# Designing a minibinder against a Mesonia lamin tail-like protein

The target was a lamin tail-like protein from Mesonia.

Target sequence: MKNIVVFMIFSHVFFSCTDTDERPEISYEVSFKNNTNLPLQIKGFSIYDELEYEYEISSMSSGGDFTYDSENFDGYRQRADSIVFIFPNNKGYICADRVNANNLCFNGKSPLGNDSSFSDLGNNIYEFIITQEDYDNAYTLP

Starting binder sequence: HEALRMLRFLKRMAAVAQAPMTKKQLRPQIAFLRQYLEENGAEDDGDDEDAEMRRESKRLARETLAVLERRLAAMQ

Computed backbone of the complex, before any changes:
Amino acid sequence: MKNIVVFMIFSHVFFSCTDTDERPEISYEVSFKNNTNLPLQIKGFSIYDELEYEYEISSMSSGGDFTYDSENFDGYRQRADSIVFIFPNNKGYICADRVNANNLCFNGKSPLGNDSSFSDLGNNIYEFIITQEDYDNAYTLP
Amino acid sequence: HEALRMLRFLKRMAAVAQAPMTKKQLRPQIAFLRQYLEENGAEDDGDDEDAEMRRESKRLARETLAVLERRLAAMQ
């Protein structure tokens, strides 16, 4: 009698473990916020260097809104393989996916990074903020 | 796709390295290239299409790192 109970409990535990990997998809929204006193142009490229989208975001304005469904937050990775941020005087940043390329991207953050790079606005809405300090540290684009 | 993505990034980094940069901009790039070569610096004898891209990536990384290290040293 005790052995039958232990066997049934053990079987339930095994079956439960095999079903734990499925997660529901979440609807995420991402946008850019240009917190600089300058216009900002943003270009998204495929892995083959094809231009897939382009935004211009006025000073102190938001833009580039993008929504997607995913099991996990992916930022702008669902939109582009790389993103180039262009300020006046050809200064900016190049952010690339999957190469840990923060060295050409913004300091300590990337729009192709995880949710810690974004400001959480609630309801799965996130904002990538570009600051005046980011402009001050931008390098000359090739 | 990963090999292509890395090669494309290293080409961009090499192009950026031709422009004037500050110490603050140089150091993270040097650190990235050093870590990249430490993790991937072994000779790649592969015969697949990606192997050629991996070898080119390593070549670009070594050349770019040498340029950036020389520039940083000249600033100190």
């Amino acid at each position: 009698m005790k052995n039958i109970v232990v066997f049934m409990i053990f079987s339930h535990v095994f079956f439960s473990c095999t079903d734990t990997d499925e997660r529901p998809e979440i609807s995420y929204e991402v946008s850019f916020k240009n917190n600089t006193n300058l216009p900002l142009q943003i270009k998204g490229f495929s892995i083959y260097d094809e231009l897939e989208y382009e935004y211009e975001i006025s000073s102190m304005s938001s833009g580039g809104d993008f929504t997607y469904d995913s099991e996990n937050f992916d930022g702008y990775r669902q939109r582009a393989d790389s993103i180039v941020f262009i300020f006046p005087n050809n200064k900016g940043y190049i952010c690339a996916d999957r190469v840990n390329a923060n060295n050409l991207c913004f300091n300590g953050k990337s729009p192709l990074g995880n949710d810690s790079s974004f400001s959480d606005l609630g309801n799965n809405i996130y904002e990538f903020i570009i600051t005046q300090e980011d402009y001050d540290n931008a390098y000359t684009l090739p | 796709h990963e090999a292509l993505r890395m090669l494309r990034f290293l080409k961009r980094m090499a192009a950026v390295a031709q422009a004037p940069m500050t110490k603050k901009q140089l150091r993270p790039q040097i650190a990235f290239l050093r870590q990249y070569l430490e993790e991937n610096g072994a000779e790649d004898d592969g015969d697949d299409e990606d192997a050629e891209m991996r070898r080119e990536s390593k070549r670009l990384a070594r050349e770019t790192l040498a340029v950036l290290e020389r520039r940083l040293a000249a600033m100190q």

All structures and binding effects described here were computed, not measured.

## Variant 1

Next to the starting design, the variant with F to R at position 9 was predicted to bind the target worse. In the binder's first helix, F9 had rested against the target's V99, A101 and L104. With arginine there, the binder could not be placed with confidence. A charged group was probably a poor substitute for an aromatic ring on such a nonpolar patch, and F9 stayed.

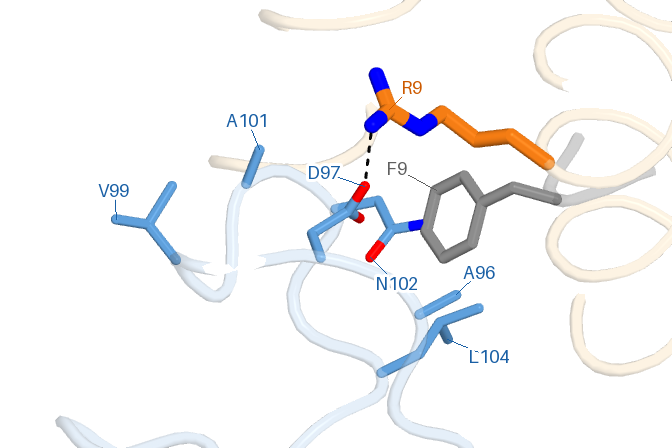
F to R at position 9, with the old side chain in gray, the new one in orange and target residues, including V99, A101 and L104, in blue. In every panel, a dashed line is a polar contact in that particular model; a bond that most other predictions lack is treated as absent in the text.

## Variant 2

With Q to A at position 25, affinity for the target was expected to decrease. Q25, in the binder's second helix, had made a hydrogen bond to the backbone of the target's N137. Alanine's methyl group cannot do that and has much less reach. Either loss might have mattered, but there was no reliable complex to inspect.

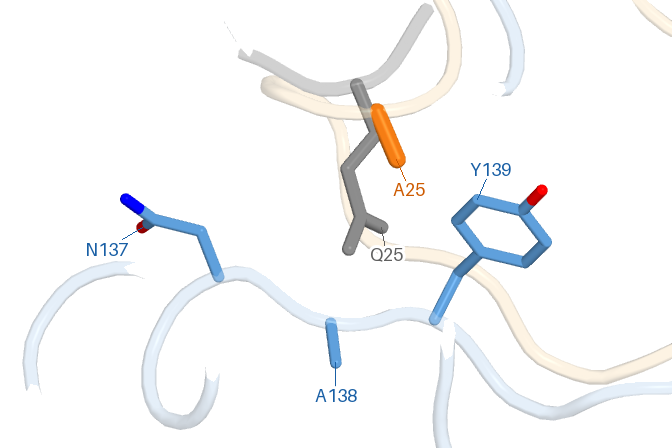
Q to A at position 25, beside target residues N137, A138 and Y139.

## Variant 3

What Q to E at position 25 and P to E at position 28 did, basically, was reduce predicted binding. The binder's P28 had only grazed the target's N103, while Q25 had bonded to the target's backbone. Glutamate cannot donate a hydrogen bond as glutamine does, and the pair put negative charges on neighboring helical turns. The binding mode became uncertain, and neither mutation could be blamed alone.

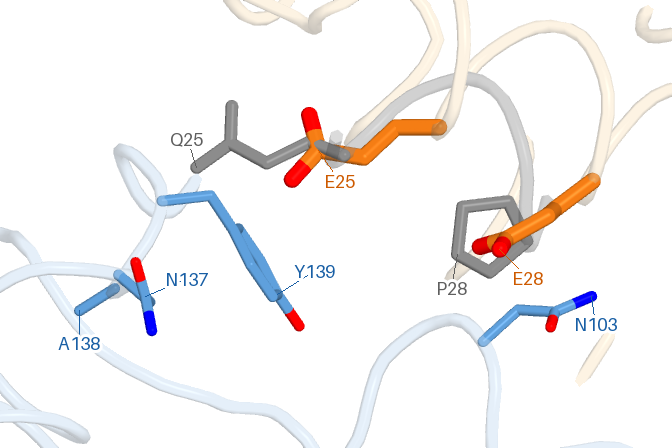
Q to E at position 25 and P to E at position 28, with target residues N103, N137 and Y139.

## Variant 4

For L to H at position 4 with P to V at position 28, the computed verdict was weaker binding. The binder's L4, in the first helix, had nestled against the target's I47 and Y48, which plausibly suit leucine better than the more polar histidine. The valine near the target's N103 could also have contributed, and no dependable arrangement emerged. The starting design remained the running best.

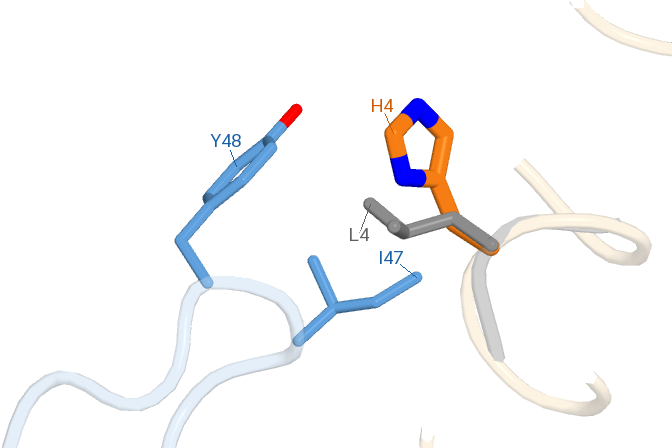
L to H at position 4, overlaid on the earlier design's pose beside target residues I47 and Y48.

## Variant 5

Modeling suggested that, with Q to N at position 29, the binder gained affinity for the target. Q29, in the second helix, had simply leaned on the target's N103, whereas N29 formed a hydrogen bond with it. Asparagine is one carbon shorter, which apparently put its amide at a better distance. The binder's Q25 lost its hydrogen bond to the target's N137 backbone, yet this variant became the running best.

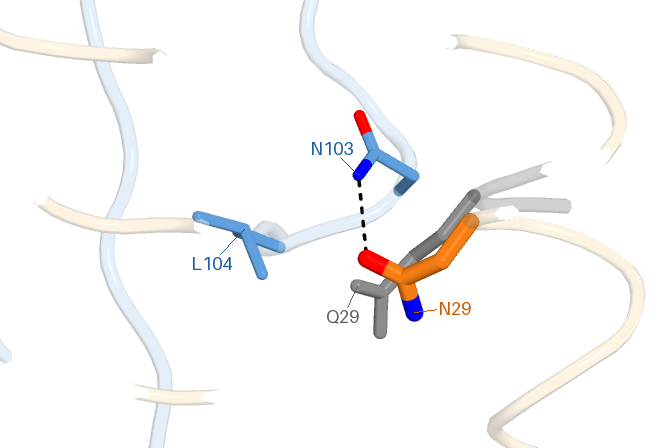
Q to N at position 29, with target residues N103 and L104.

## Variant 6

Compared with the running best, the variant with P to Y at position 28 and N to M at position 29 was predicted to bind far worse. Methionine lacks the amide that had bonded to the target's N103, and tyrosine added a large ring where proline had made only slight contact. Lost bonding and crowding were both plausible causes, though the model gave no trustworthy placement to check.

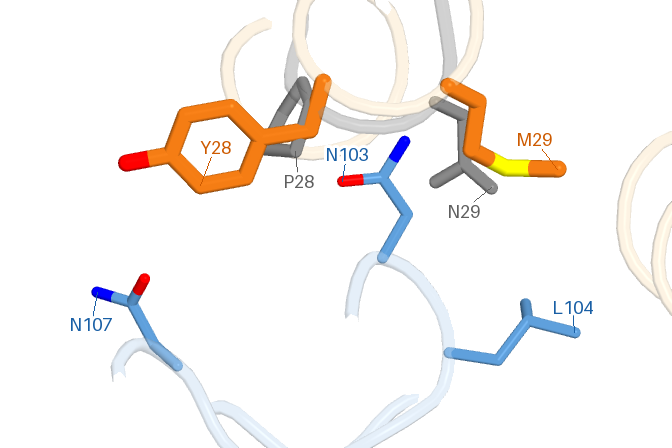
P to Y at position 28 and N to M at position 29, near target residues N103, L104 and N107.

## Variant 7

Given L to E at position 4 and F to M at position 9, affinity was expected to fall sharply. Glutamate brought a charge to the spot facing the target's I47 and Y48, while flexible methionine replaced the ring that had covered the target's V99 and L104. The binder no longer had a clear position, perhaps because both hydrophobic contacts suffered at once.

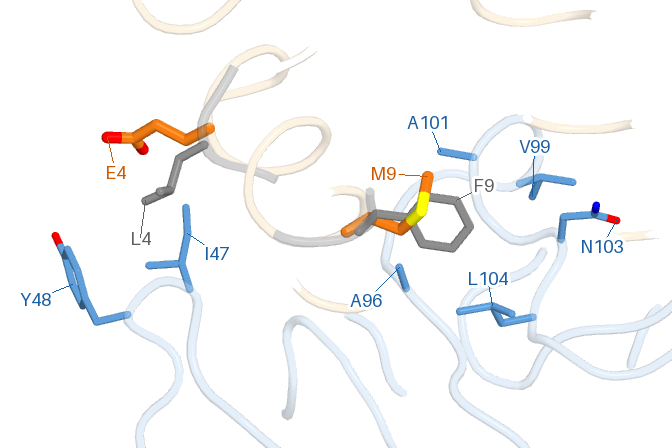
L to E at position 4 and F to M at position 9, with target residues I47, Y48, V99 and L104.

## Variant 8

In essence, H to I at position 1 left predicted binding about as it was. At the binder's N-terminal tip, both side chains lay against the target's I47, suggesting that either could supply this contact. Elsewhere, the binder's F9 picked up the target's A96, and the binder's R8 gained packing against the target's D49 but lost its hydrogen bond to S82. The mutation was not carried forward.

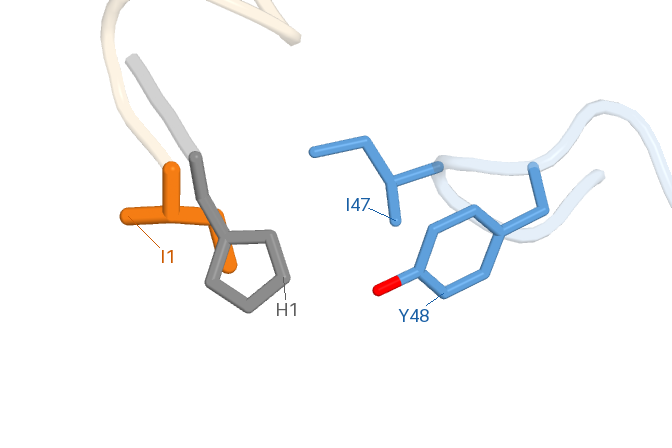
H to I at position 1, beside target residues I47 and Y48.

## Variant 9

The computed verdict on V to F at position 16 with P to A at position 28 was a large loss of binding. The binder's V16, in the first helix, had fitted among the target's L104, Y139 and P142, a space that may be too tight for phenylalanine. However, the proline near the target's N103 was removed too, and the resulting complex was too uncertain to separate the effects.

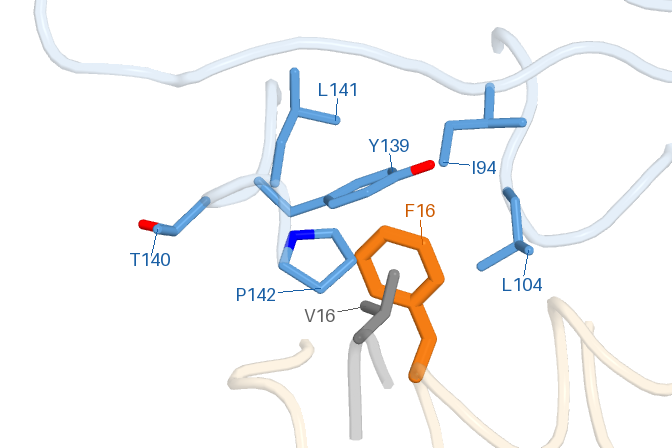
V to F at position 16, among target residues L104, Y139 and P142.

## Variant 10

Modeling indicated that, with R to Y at position 5 and Q to L at position 25, the binder lost much of its affinity. R5, in the first helix, had lain along the target's I47 and R98 and formed a salt bridge with D81. The binder's Q25 had by then settled against the target's Y139.

No convincing complex was found. Tyrosine removed a positive charge close to the target's R98, but any relief may have been outweighed by the missing salt bridge or by the leucine.

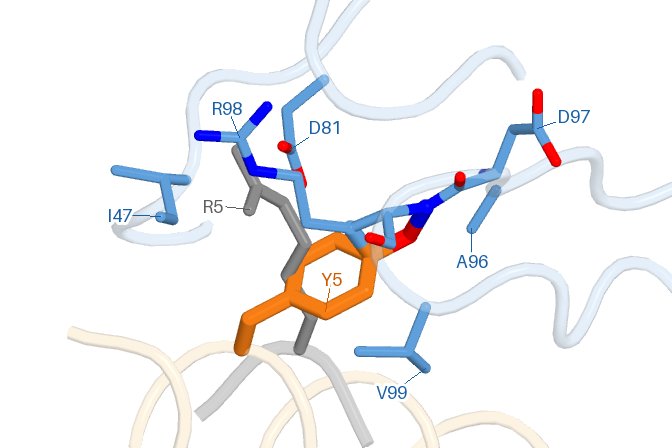
R to Y at position 5, with target residues I47, D81 and R98.

## Variant 11

Next to the running best, the variant with Q to S at position 25 and F to W at position 32 bound far worse in the model. These second-helix residues had touched the target's Y139 and N103, respectively. Serine may have been too short or tryptophan too bulky, but the new contacts could not be established.

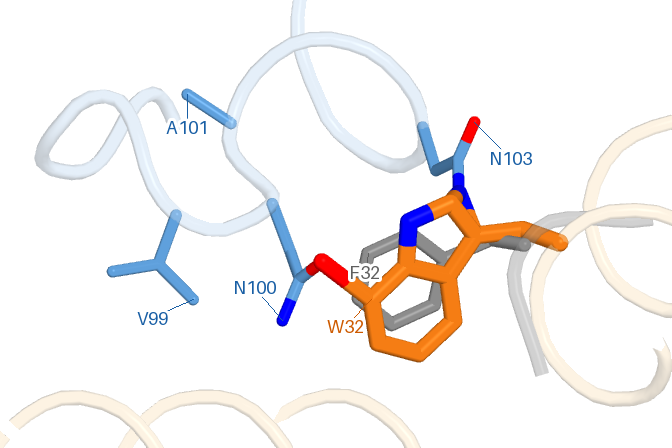
F to W at position 32, near target residues V99, A101 and N103.

## Variant 12

With H to F at position 1 and F to L at position 9, affinity was expected to drop steeply. The binder's H1 had met the target's I47, and its F9 the target's V99 and L104, but the variant had no well-defined pose. Since position 1 had tolerated isoleucine, suspicion fell on position 9, where leucine may not replace a broad, flat ring. Harm from the new phenylalanine could not be excluded.

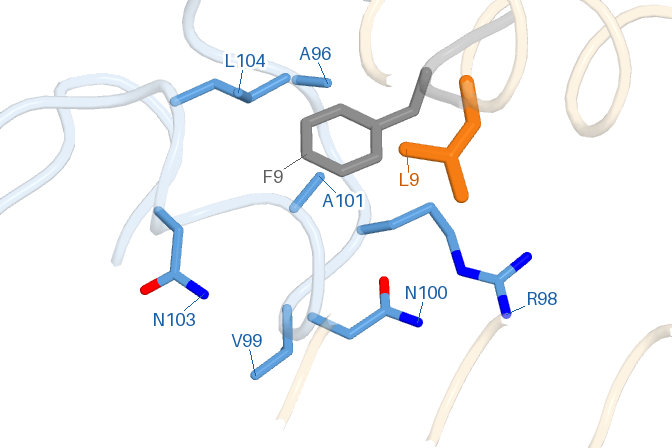
F to L at position 9, with target residues A96, V99 and L104.

## Variant 13

What R to N at position 8 and E to Q at position 39 did together was boost predicted binding. In the running best, the first helix's R8 had formed salt bridges with the target's D49 and D81, touched I47, and hydrogen-bonded to S82 and the I47 backbone. N8 kept only the backbone bond, while the binder's F9 gained contact with the target's A96. Position 39, in the second helix, had no consistent target contact before or after.

The contacts did not readily explain a gain that came with losing salt bridges, and neither mutation was tested alone. Both entered the running best.

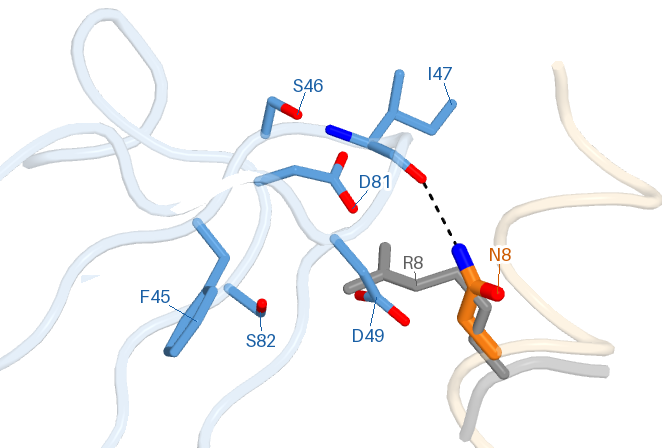
R to N at position 8, with target residues I47, D49, D81 and S82.

## Variant 14

The pairing of N to S at position 8 with Q to I at position 25 was computed to be strongly destabilizing for binding. Serine might not reach the target's I47 backbone as N8 had. Branched, nonpolar isoleucine might also sit badly where the binder's Q25 had skimmed the target's N137, A138 and Y139. Without a credible bound structure, both ideas stayed conjecture.

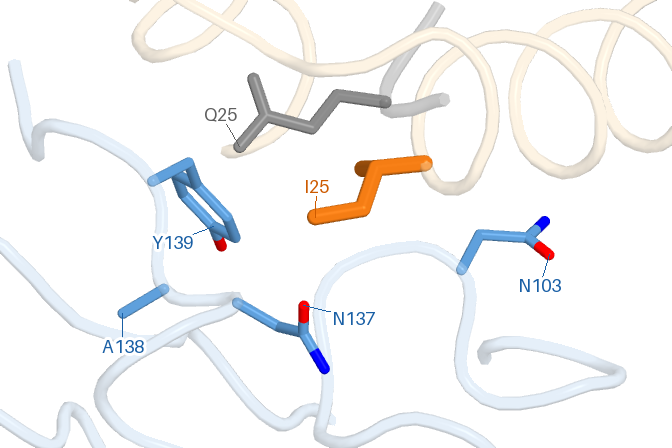
Q to I at position 25, beside target residues N137, A138 and Y139.

## Variant 15

Modeling suggested that, with P to A at position 28 alone, the binder lost a great deal of affinity. Where proline had just brushed the target's N103, the backbone of A28 hydrogen-bonded to it, and the binder's P20 gained contact with the target's T140. These added contacts did not explain the loss. Proline's rigid ring may have helped shape the second helix, and its removal might also have accounted for variant 9.

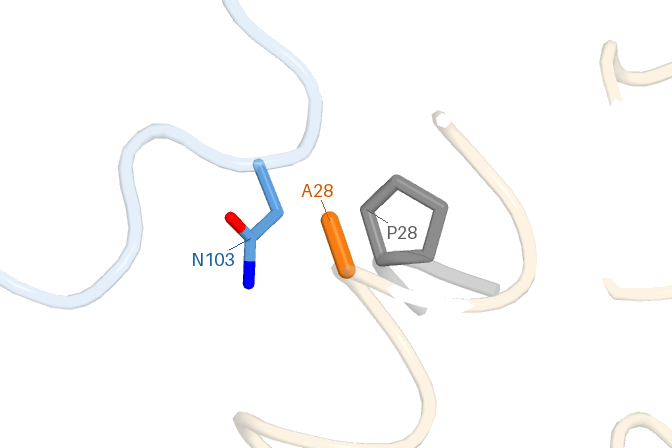
P to A at position 28, next to target residue N103.

## Variant 16

Against the running best, the variant with A to Q at position 19 and A to E at position 74 was predicted to bind better. In the loop after the binder's first helix, A19 had reached only the target's T140. The longer Q19 extended along T140, L141 and P142, and the binder's P20 also met T140.

Position 74, in the third helix, made no lasting target contact in either form. That made glutamine the likelier contributor, although it was not isolated. Both mutations were carried forward.

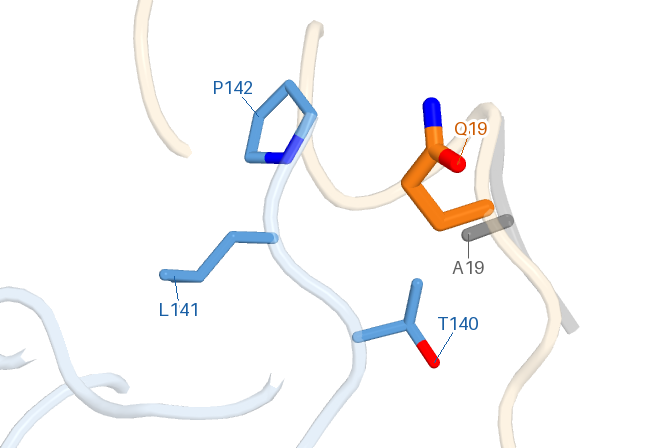
A to Q at position 19, along target residues T140, L141 and P142.

## Variant 17

With R to F at position 12, affinity was expected to stay roughly put. R12, in the binder's first helix, had made a salt bridge with the target's D49, bonded to S82 and rested on I94. Phenylalanine kept only the I94 contact.

Elsewhere, the binder's M21 met the target's Y139, and its Q25 and P28 gained hydrogen bonds to the target's N137 and N103, respectively. The binder's V16 lost the target's P142, and its F32 lost the target's A101. These shifts may have canceled out, and R12 was retained.

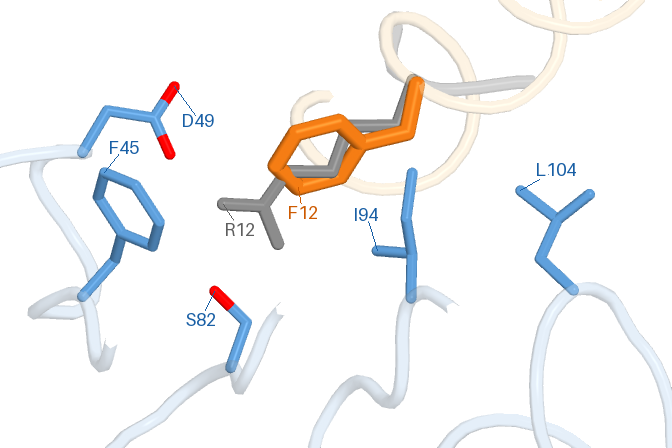
R to F at position 12, with target residues D49, S82 and I94.

## The final design and what the target wants

Variant 16 was the overall best, with a confidently modeled interface and far better predicted binding than the start. It carried R to N at position 8, A to Q at position 19, Q to N at position 29, E to Q at position 39 and A to E at position 74.

Final binder sequence: HEALRMLNFLKRMAAVAQQPMTKKQLRPNIAFLRQYLEQNGAEDDGDDEDAEMRRESKRLARETLAVLERRLAEMQ

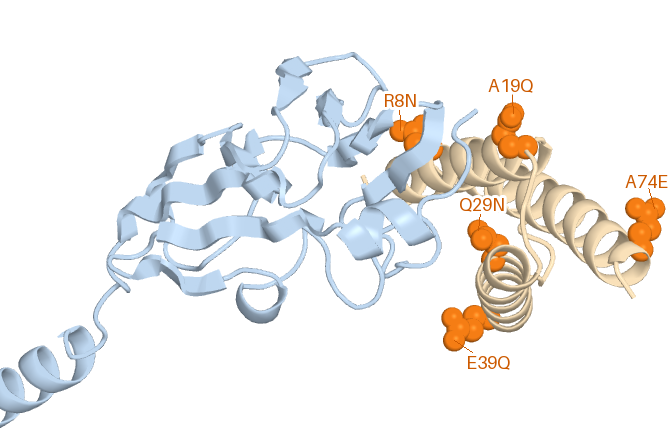
The whole final complex, with the target in pale blue, the binder in pale orange and side chains that differ from the start as orange spheres.

The predictions favored a first helix with a hydrophobic face: leucine at position 4 for the target's I47 and Y48, phenylalanine at 9 for V99 and L104, and compact valine at 16 for L104, Y139 and P142. Alongside these, they favored arginine at 5 opposite the target's D81 and asparagine at 8 for its I47 backbone. Of these positions, only 9 was tested alone.

Farther along the binder, they favored amides of the right length: glutamine at 19 against the target's C-terminal residues, glutamine at 25 near its Y139 and, most clearly, asparagine at 29 bonding to its N103. Proline at 28 and phenylalanine at 32 completed that face. Positions 1 and 12 tolerated isoleucine and phenylalanine, respectively, without benefit.

The predictions argued against placing a charge at binder position 9, trimming Q25 or replacing P28 and, less certainly, against enlarging V16 or F32. They did not consistently reward extra salt bridges or hydrogen bonds, and appeared to favor side chains that fitted the local surface in both size and chemistry.